Reading a Nanobody Interface on Acyl-coenzyme A Thioesterase 13

The target is acyl-coenzyme A thioesterase 13 from Panpulmonata, possibly a single domain of it.

Target sequence: MAARAGGRLTFDALKKFVADRAKSPGYESIFDQLKVVSGGDGNCSCELVVSPKMLNDFGTLHGGVTASLVDAVSTYALTTTGSGRPGSSVDLNISYLRPVKVNEVITISARTLSCGRTIAFSCVDITKTNTGQLVAQGRHSKFVGEPKTSGSSTSS

Starting nanobody, the first baseline, with each chain numbered sequentially: QVQLVESGGGLVQAGGSLRLSCAASGRTSSIIEMGWFRQAPGKEREFVAAITVEFGFTYYADSVKGRFTISRDNAKNTVYLQMNSLKPEDTAVYYCAALQPLTEDSPNDEYQYWGQGTQVTVSS

Every structure and every change in binding discussed here is a computational model's prediction; none of it was observed in an experiment.

1. Round one goes to CDR2 of the binder. Hey, p.Tyr59Arg: good idea or bad idea for binding?

Result: Bad idea; predicted binding drops sharply, and the baseline stays as it was. In the baseline, the binder's Tyr59 lays its ring against target Thr107 and Thr127. With Arg59 the model no longer places the side chain reliably, so its new contacts can't be read. A likely reason is that a long, positively charged chain is a poor substitute for an aromatic ring beside two small, uncharged threonines.

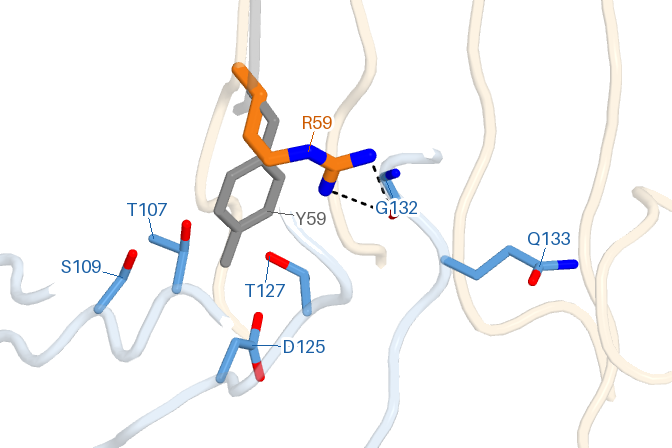
Close-up of p.Tyr59Arg, old side chain gray and new one orange, with target residues including Thr107, Ser109, Asp125 and Thr127 in blue. Only one of the repeated predictions is pictured each time, with dashes for its possible hydrogen bonds; the discussion ignores those that don't recur across predictions.

2. Now to CDR3. Describe the change in predicted affinity resulting from p.Tyr111His.

Result: Predicted affinity holds steady, so the baseline is unchanged. The binder's Tyr111 starts with two jobs: its side chain hydrogen-bonds to the backbone of target Thr131, and it rests against target Gln133. His111 keeps only the second. Elsewhere, binder Tyr59 picks up a hydrogen bond to target Ser109, while binder Glu33 loses one to the backbone of target Leu134. Histidine is also a polar ring, which may be why the swap is tolerated.

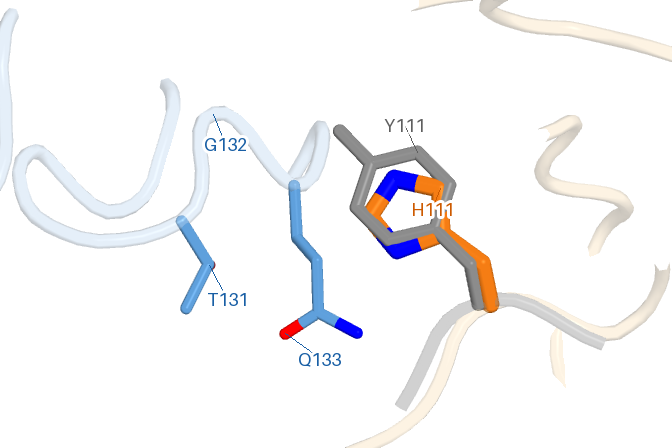
Close-up of p.Tyr111His with target Thr131, Gly132 and Gln133.

3. Stay in CDR3, three residues earlier. Does p.Asn108Asp sacrifice binding strength?

Result: No, predicted strength improves, and Asp108 joins the baseline. Asn108 had no steady contact with the target. Asp108 settles against target Pro99, and its backbone hydrogen-bonds to target Gln133. The two side chains are nearly the same size, so the difference is charge. A negative charge probably suits this neighborhood, where the target offers the positive Arg98 and Lys101.

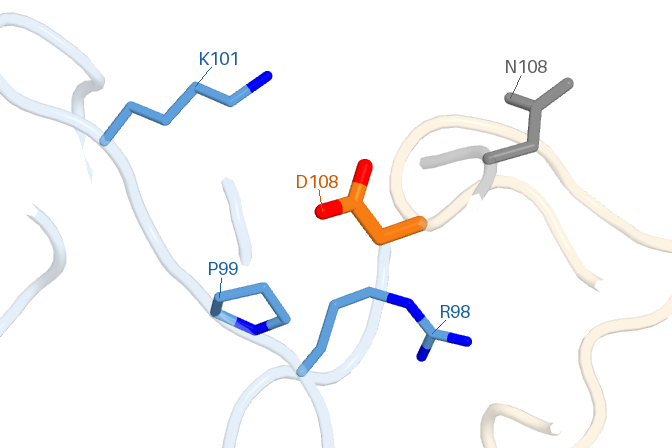
Close-up of p.Asn108Asp with target Arg98, Pro99 and Lys101.

4. Back to CDR2. Hey, p.Phe55Leu: good idea or bad idea for binding?

Result: Bad idea; a large drop in binding is predicted, and the baseline holds. Phe55 of the binder is busy: it lies against target Cys123, Val124, Asp125, Gln137 and Arg139, and its backbone hydrogen-bonds to target Arg111. The model can't settle Leu55 into a dependable position. Leucine is greasy too, so hydrophobicity alone is apparently not enough; the missing aromatic ring is the likelier problem.

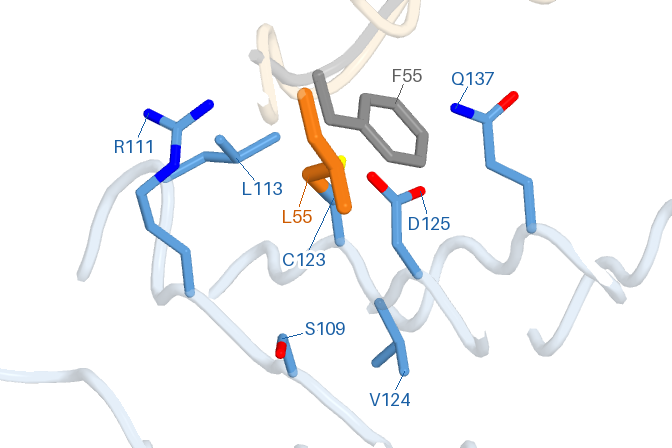
Close-up of p.Phe55Leu with target residues including Arg111, Cys123, Val124, Asp125 and Gln137.

5. Three mutations at once, one in CDR1 and two in CDR3. Describe the change in predicted affinity resulting from p.Ile32Tyr, p.Asp108Val and p.Glu110Leu.

Result: Predicted affinity falls steeply, and none of the three is kept. Before, binder Ile32 sits against target Leu134, Asp108 makes the contacts it has just gained with target Pro99 and Gln133, and Glu110 only grazes Gln133. Afterward, none of the replacements has a trustworthy placement. Two negative charges vanish together, which may hurt near the target's positive residues, but the round can't divide the blame among the three.

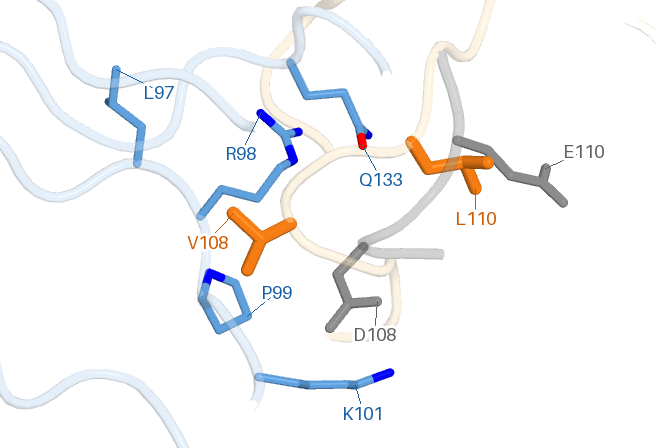
Close-up of p.Asp108Val and p.Glu110Leu, laid onto the earlier design's pose, with target Leu97, Arg98, Pro99, Lys101 and Gln133.

6. Another triple, two in CDR2 and one in CDR3. Do p.Gly56Arg, p.Phe57Trp and p.Leu99Asn sacrifice binding strength?

Result: Yes, predicted strength is sacrificed, and heavily; the baseline stays. Binder Phe57 had been nestled among target Ser109, Ala110, Arg111, Cys123, Val124 and Asp125. Leu99 touched target Arg98, Gln133 and Leu134, and Gly56 merely brushed Arg111. All three new side chains are left without a reliable position. Arg56 would bring positive charge toward the target's own Arg111, a plausible source of trouble, though nothing here isolates it.

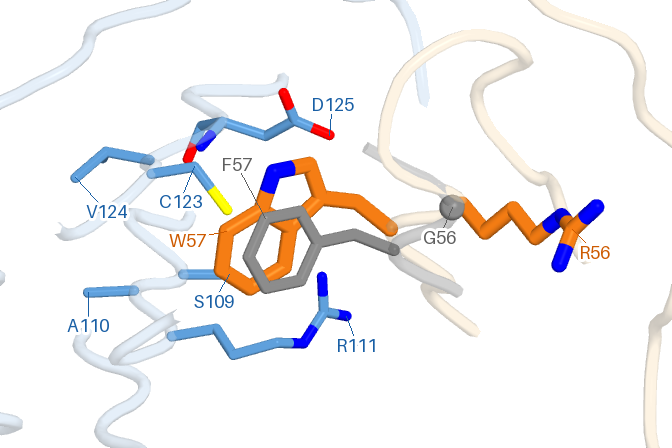
Close-up of p.Phe57Trp and p.Gly56Arg, laid onto the earlier design's pose, with target Ser109, Ala110, Arg111, Cys123, Val124 and Asp125.

7. One mutation near the end of CDR3. Hey, p.Glu110Asn: good idea or bad idea for binding?

Result: Bad idea; predicted binding drops, and Glu110 stays in the baseline. The contacts explain little. Glu110 makes only a faint approach to target Gln133, and Asn110 does much the same, with an equally faint approach to target Arg98. What clearly disappears is a negative charge, and that loss may matter near a positive arginine.

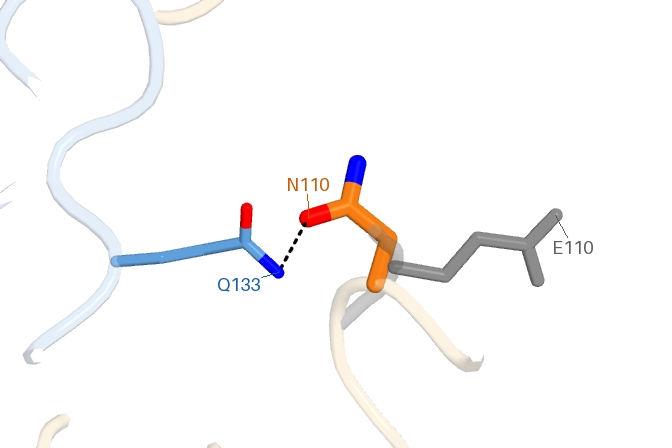
Close-up of p.Glu110Asn with target Gln133.

8. One mutation in CDR2 and two in CDR3. Describe the change in predicted affinity resulting from p.Glu54Lys, p.Leu102Pro and p.Gln112Gly.

Result: Predicted affinity falls a long way, and the baseline is untouched. Binder Glu54 had formed a salt bridge with target Arg139, Leu102 had rested on target Arg98, and Gln112 had only skimmed Arg98. None of the replacements is modelled with confidence. Lys54 would set positive against positive at Arg139, a natural suspect, but the three mutations arrive together and can't be separated.

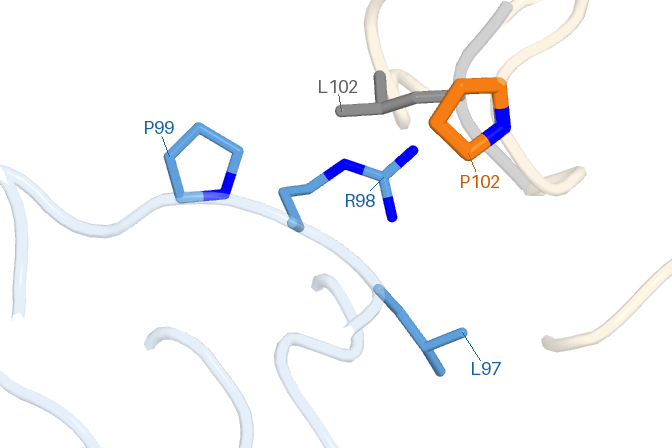
Close-up of p.Leu102Pro, laid onto the earlier design's pose, with target Leu97, Arg98 and Pro99.

9. Return to the start of CDR3. Does p.Leu99Asp sacrifice binding strength?

Result: No, predicted strength improves, and Asp99 enters the baseline. Leu99 had lain against target Arg98, Gln133 and Leu134. Asp99 gives that up for a salt bridge with Arg98 and a hydrogen bond to Gln133. Not everything goes its way: the backbone hydrogen bonds from binder Gln100 to Arg98 and from Asp108 to Gln133 are lost, while Glu110 gains one to Gln133. Opposite charges meeting at Arg98 are the likely benefit.

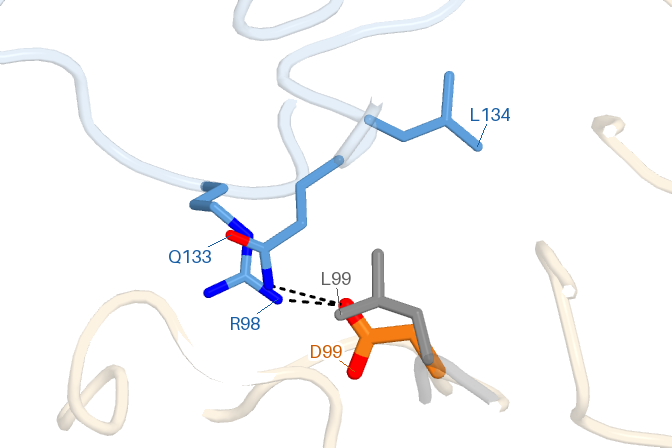
Close-up of p.Leu99Asp with target Arg98, Gln133 and Leu134.

10. One mutation in CDR1 and two in CDR3. Hey, p.Glu33Asn, p.Leu102Pro and p.Pro107Asp together: good idea or bad idea for binding?

Result: Good idea, predicted affinity rises, and all three are carried forward. Glu33 had touched target Gln133 and Leu134 and hydrogen-bonded to the backbone of Leu134; Asn33 hydrogen-bonds to the backbone of Gly132 instead. Pro102 still rests on target Arg98, as Leu102 did, and residue 107 stays at the fringe of Arg98. Nearby, binder Ile32 reaches target Leu97 and Ala50 reaches Gly132. Which mutation helps most remains open.

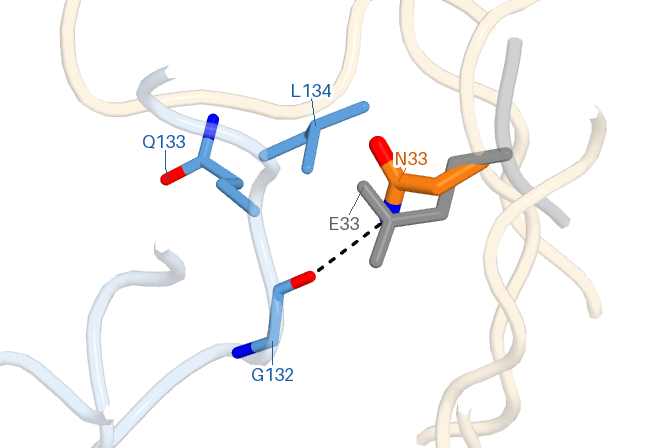
Close-up of p.Glu33Asn with target Gly132, Gln133 and Leu134.

11. CDR2 again. Describe the change in predicted affinity resulting from p.Phe57Ile.

Result: Predicted affinity falls by a large margin; Phe57 stays. Its ring touches six target residues: Ser109, Ala110, Arg111, Cys123, Val124 and Asp125. Ile57 keeps only Ser109 and Asp125, and binder Tyr59 loses its hydrogen bond to Ser109 as well. The smaller, non-aromatic side chain probably can't fill the space the ring occupied.

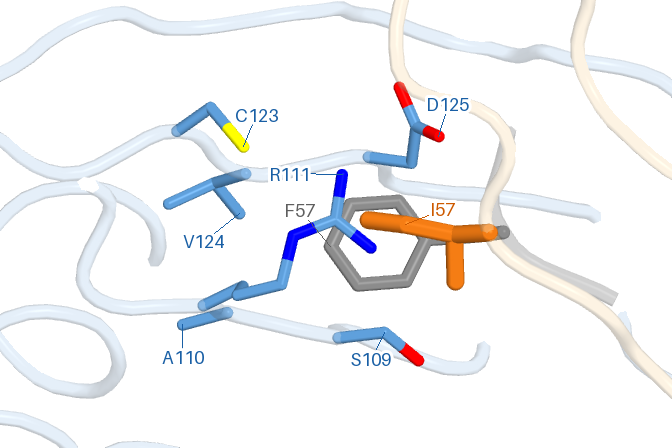
Close-up of p.Phe57Ile with target Ser109, Ala110, Arg111, Cys123, Val124 and Asp125.

12. One residue before that. Does p.Gly56Ser sacrifice binding strength?

Result: No, predicted strength is preserved, though not improved, so the baseline keeps Gly56. Glycine and serine alike make only a marginal approach to target Arg111. A small, uncharged addition at this edge seems to change little.

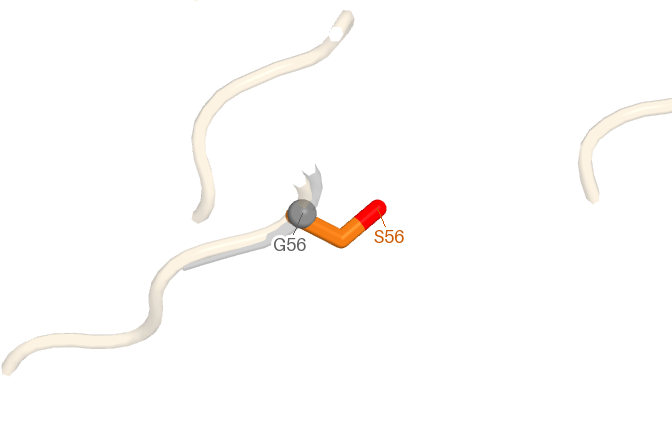
Close-up of p.Gly56Ser, where no target residue is close enough to be drawn.

13. Three mutations, one in CDR1 and two in CDR3. Hey, p.Ile32Thr, p.Asp108Asn and p.Tyr111Leu: good idea or bad idea for binding?

Result: Bad idea; predicted binding drops, and the baseline stands. Thr32 keeps target Leu134 but loses Leu97. Asn108 holds target Pro99 and actually adds hydrogen bonds, to Arg98 and Gln133. Leu111 keeps Gln133 but gives up Thr131, including the hydrogen bond to its backbone. So more hydrogen bonds at 108 don't rescue the set, perhaps because a negative charge is gone; the individual shares are unknown.

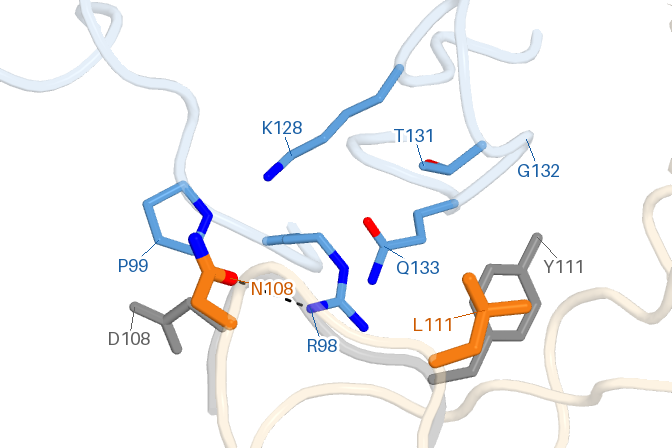
Close-up of p.Asp108Asn and p.Tyr111Leu with target residues including Arg98, Pro99, Thr131 and Gln133.

14. Position 55 comes up once more. Describe the change in predicted affinity resulting from p.Phe55His.

Result: Predicted affinity holds steady, and Phe55 remains in the baseline. His55 keeps the backbone hydrogen bond to target Arg111 and still touches Cys123, Asp125 and Arg139. It loses Val124 and Gln137 but gains hydrogen bonds to Asp125 and Arg139. Set beside the leucine result, this suggests that an aromatic ring matters here, and that a polar one can serve.

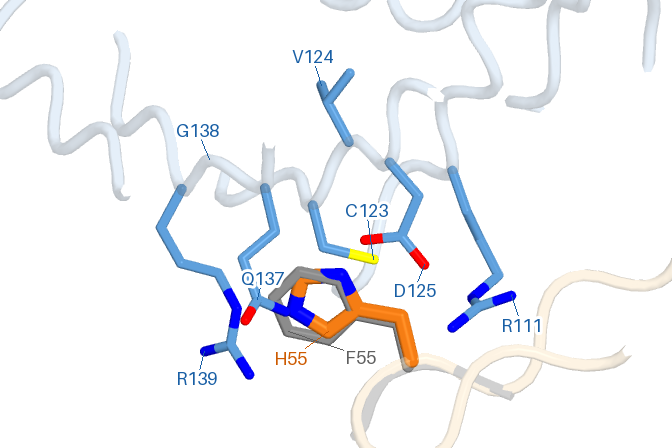
Close-up of p.Phe55His with target residues including Arg111, Cys123, Asp125, Gln137 and Arg139.

15. The first residue of CDR2. Does p.Ala50Leu sacrifice binding strength?

Result: Yes, predicted strength is sacrificed, by a wide margin; Ala50 stays. Leu50 still touches target Gly132, just as alanine does. The damage appears around it: binder Ile32 loses target Leu97, and binder Phe47, a framework residue, loses Asn130 and Gly132. The extra bulk probably disturbs a tight fit.

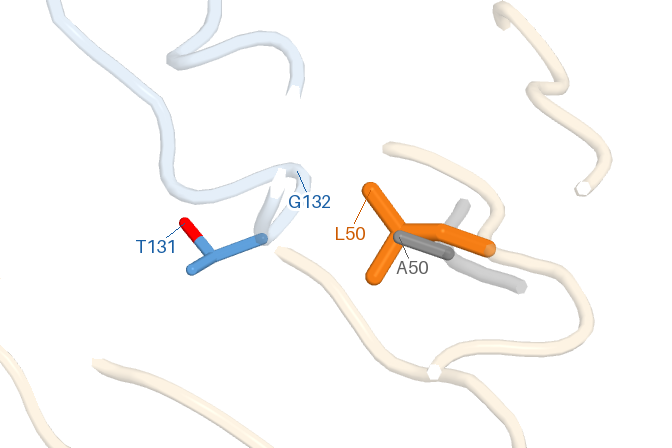
Close-up of p.Ala50Leu with target Thr131 and Gly132.

16. Finally, back to position 111. Hey, p.Tyr111Val: good idea or bad idea for binding?

Result: Bad idea; predicted binding drops, and Tyr111 stays. The tyrosine's hydrogen bond to the backbone of target Thr131 disappears, along with its contact with the Thr131 side of the site, and only a light touch on Gln133 survives. Binder Asp109 gains a backbone hydrogen bond to Gln133, evidently too little to compensate. Valine is small and has no polar group to offer in place of tyrosine's.

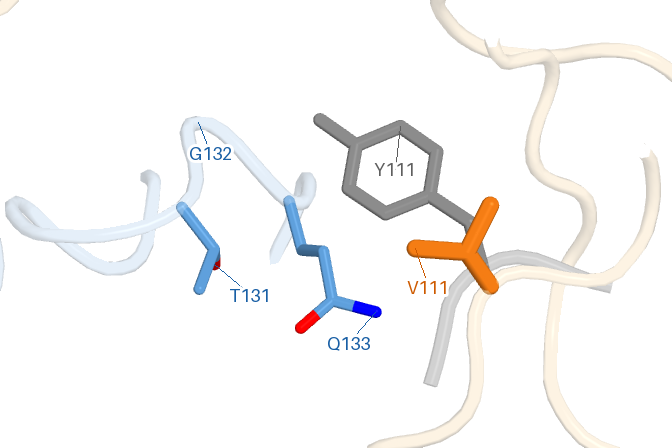
Close-up of p.Tyr111Val with target Thr131, Gly132 and Gln133.

The overall best is therefore the baseline left by round ten, carrying p.Glu33Asn, p.Leu99Asp, p.Leu102Pro, p.Pro107Asp and p.Asn108Asp. It is predicted to bind far better than the starting design.

Final design: QVQLVESGGGLVQAGGSLRLSCAASGRTSSIINMGWFRQAPGKEREFVAAITVEFGFTYYADSVKGRFTISRDNAKNTVYLQMNSLKPEDTAVYYCAADQPPTEDSDDDEYQYWGQGTQVTVSS

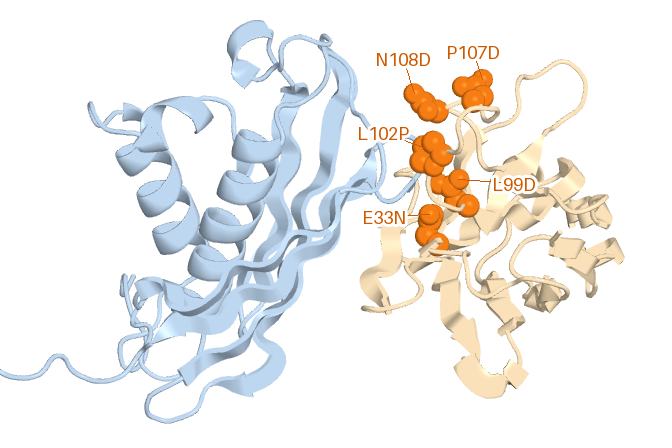
The whole final complex, target pale blue and binder pale orange, with the side chains that differ from the start shown as orange spheres.

So what does this target want from a binder? In CDR2, the predictions favor aromatic rings at 55, 57 and 59. Position 55 accepts histidine but not leucine; 57 loses badly with isoleucine; 59 loses badly with arginine. Keep 50 small, since leucine is costly there, and 56 small too, where glycine and serine score alike. Glu54 pairs with target Arg139, and reversing its charge appears only in a losing set, so caution is wiser than certainty.

In CDR3, the predictions favor negative charge facing the target's positive patch: aspartate at 99 for Arg98, aspartate at 108 near Pro99, and glutamate retained at 110. At 111, tyrosine or histidine is favored over valine, and leucine fares poorly only in company. Asparagine at 33, proline at 102 and aspartate at 107 help as a group, with no separate credit; proline at 102 also sits in a losing set, so its own effect is unsettled. Avoid trading rings for aliphatic chains in CDR2, adding bulk at 50, or stripping negative charge from the CDR3 residues near Arg98.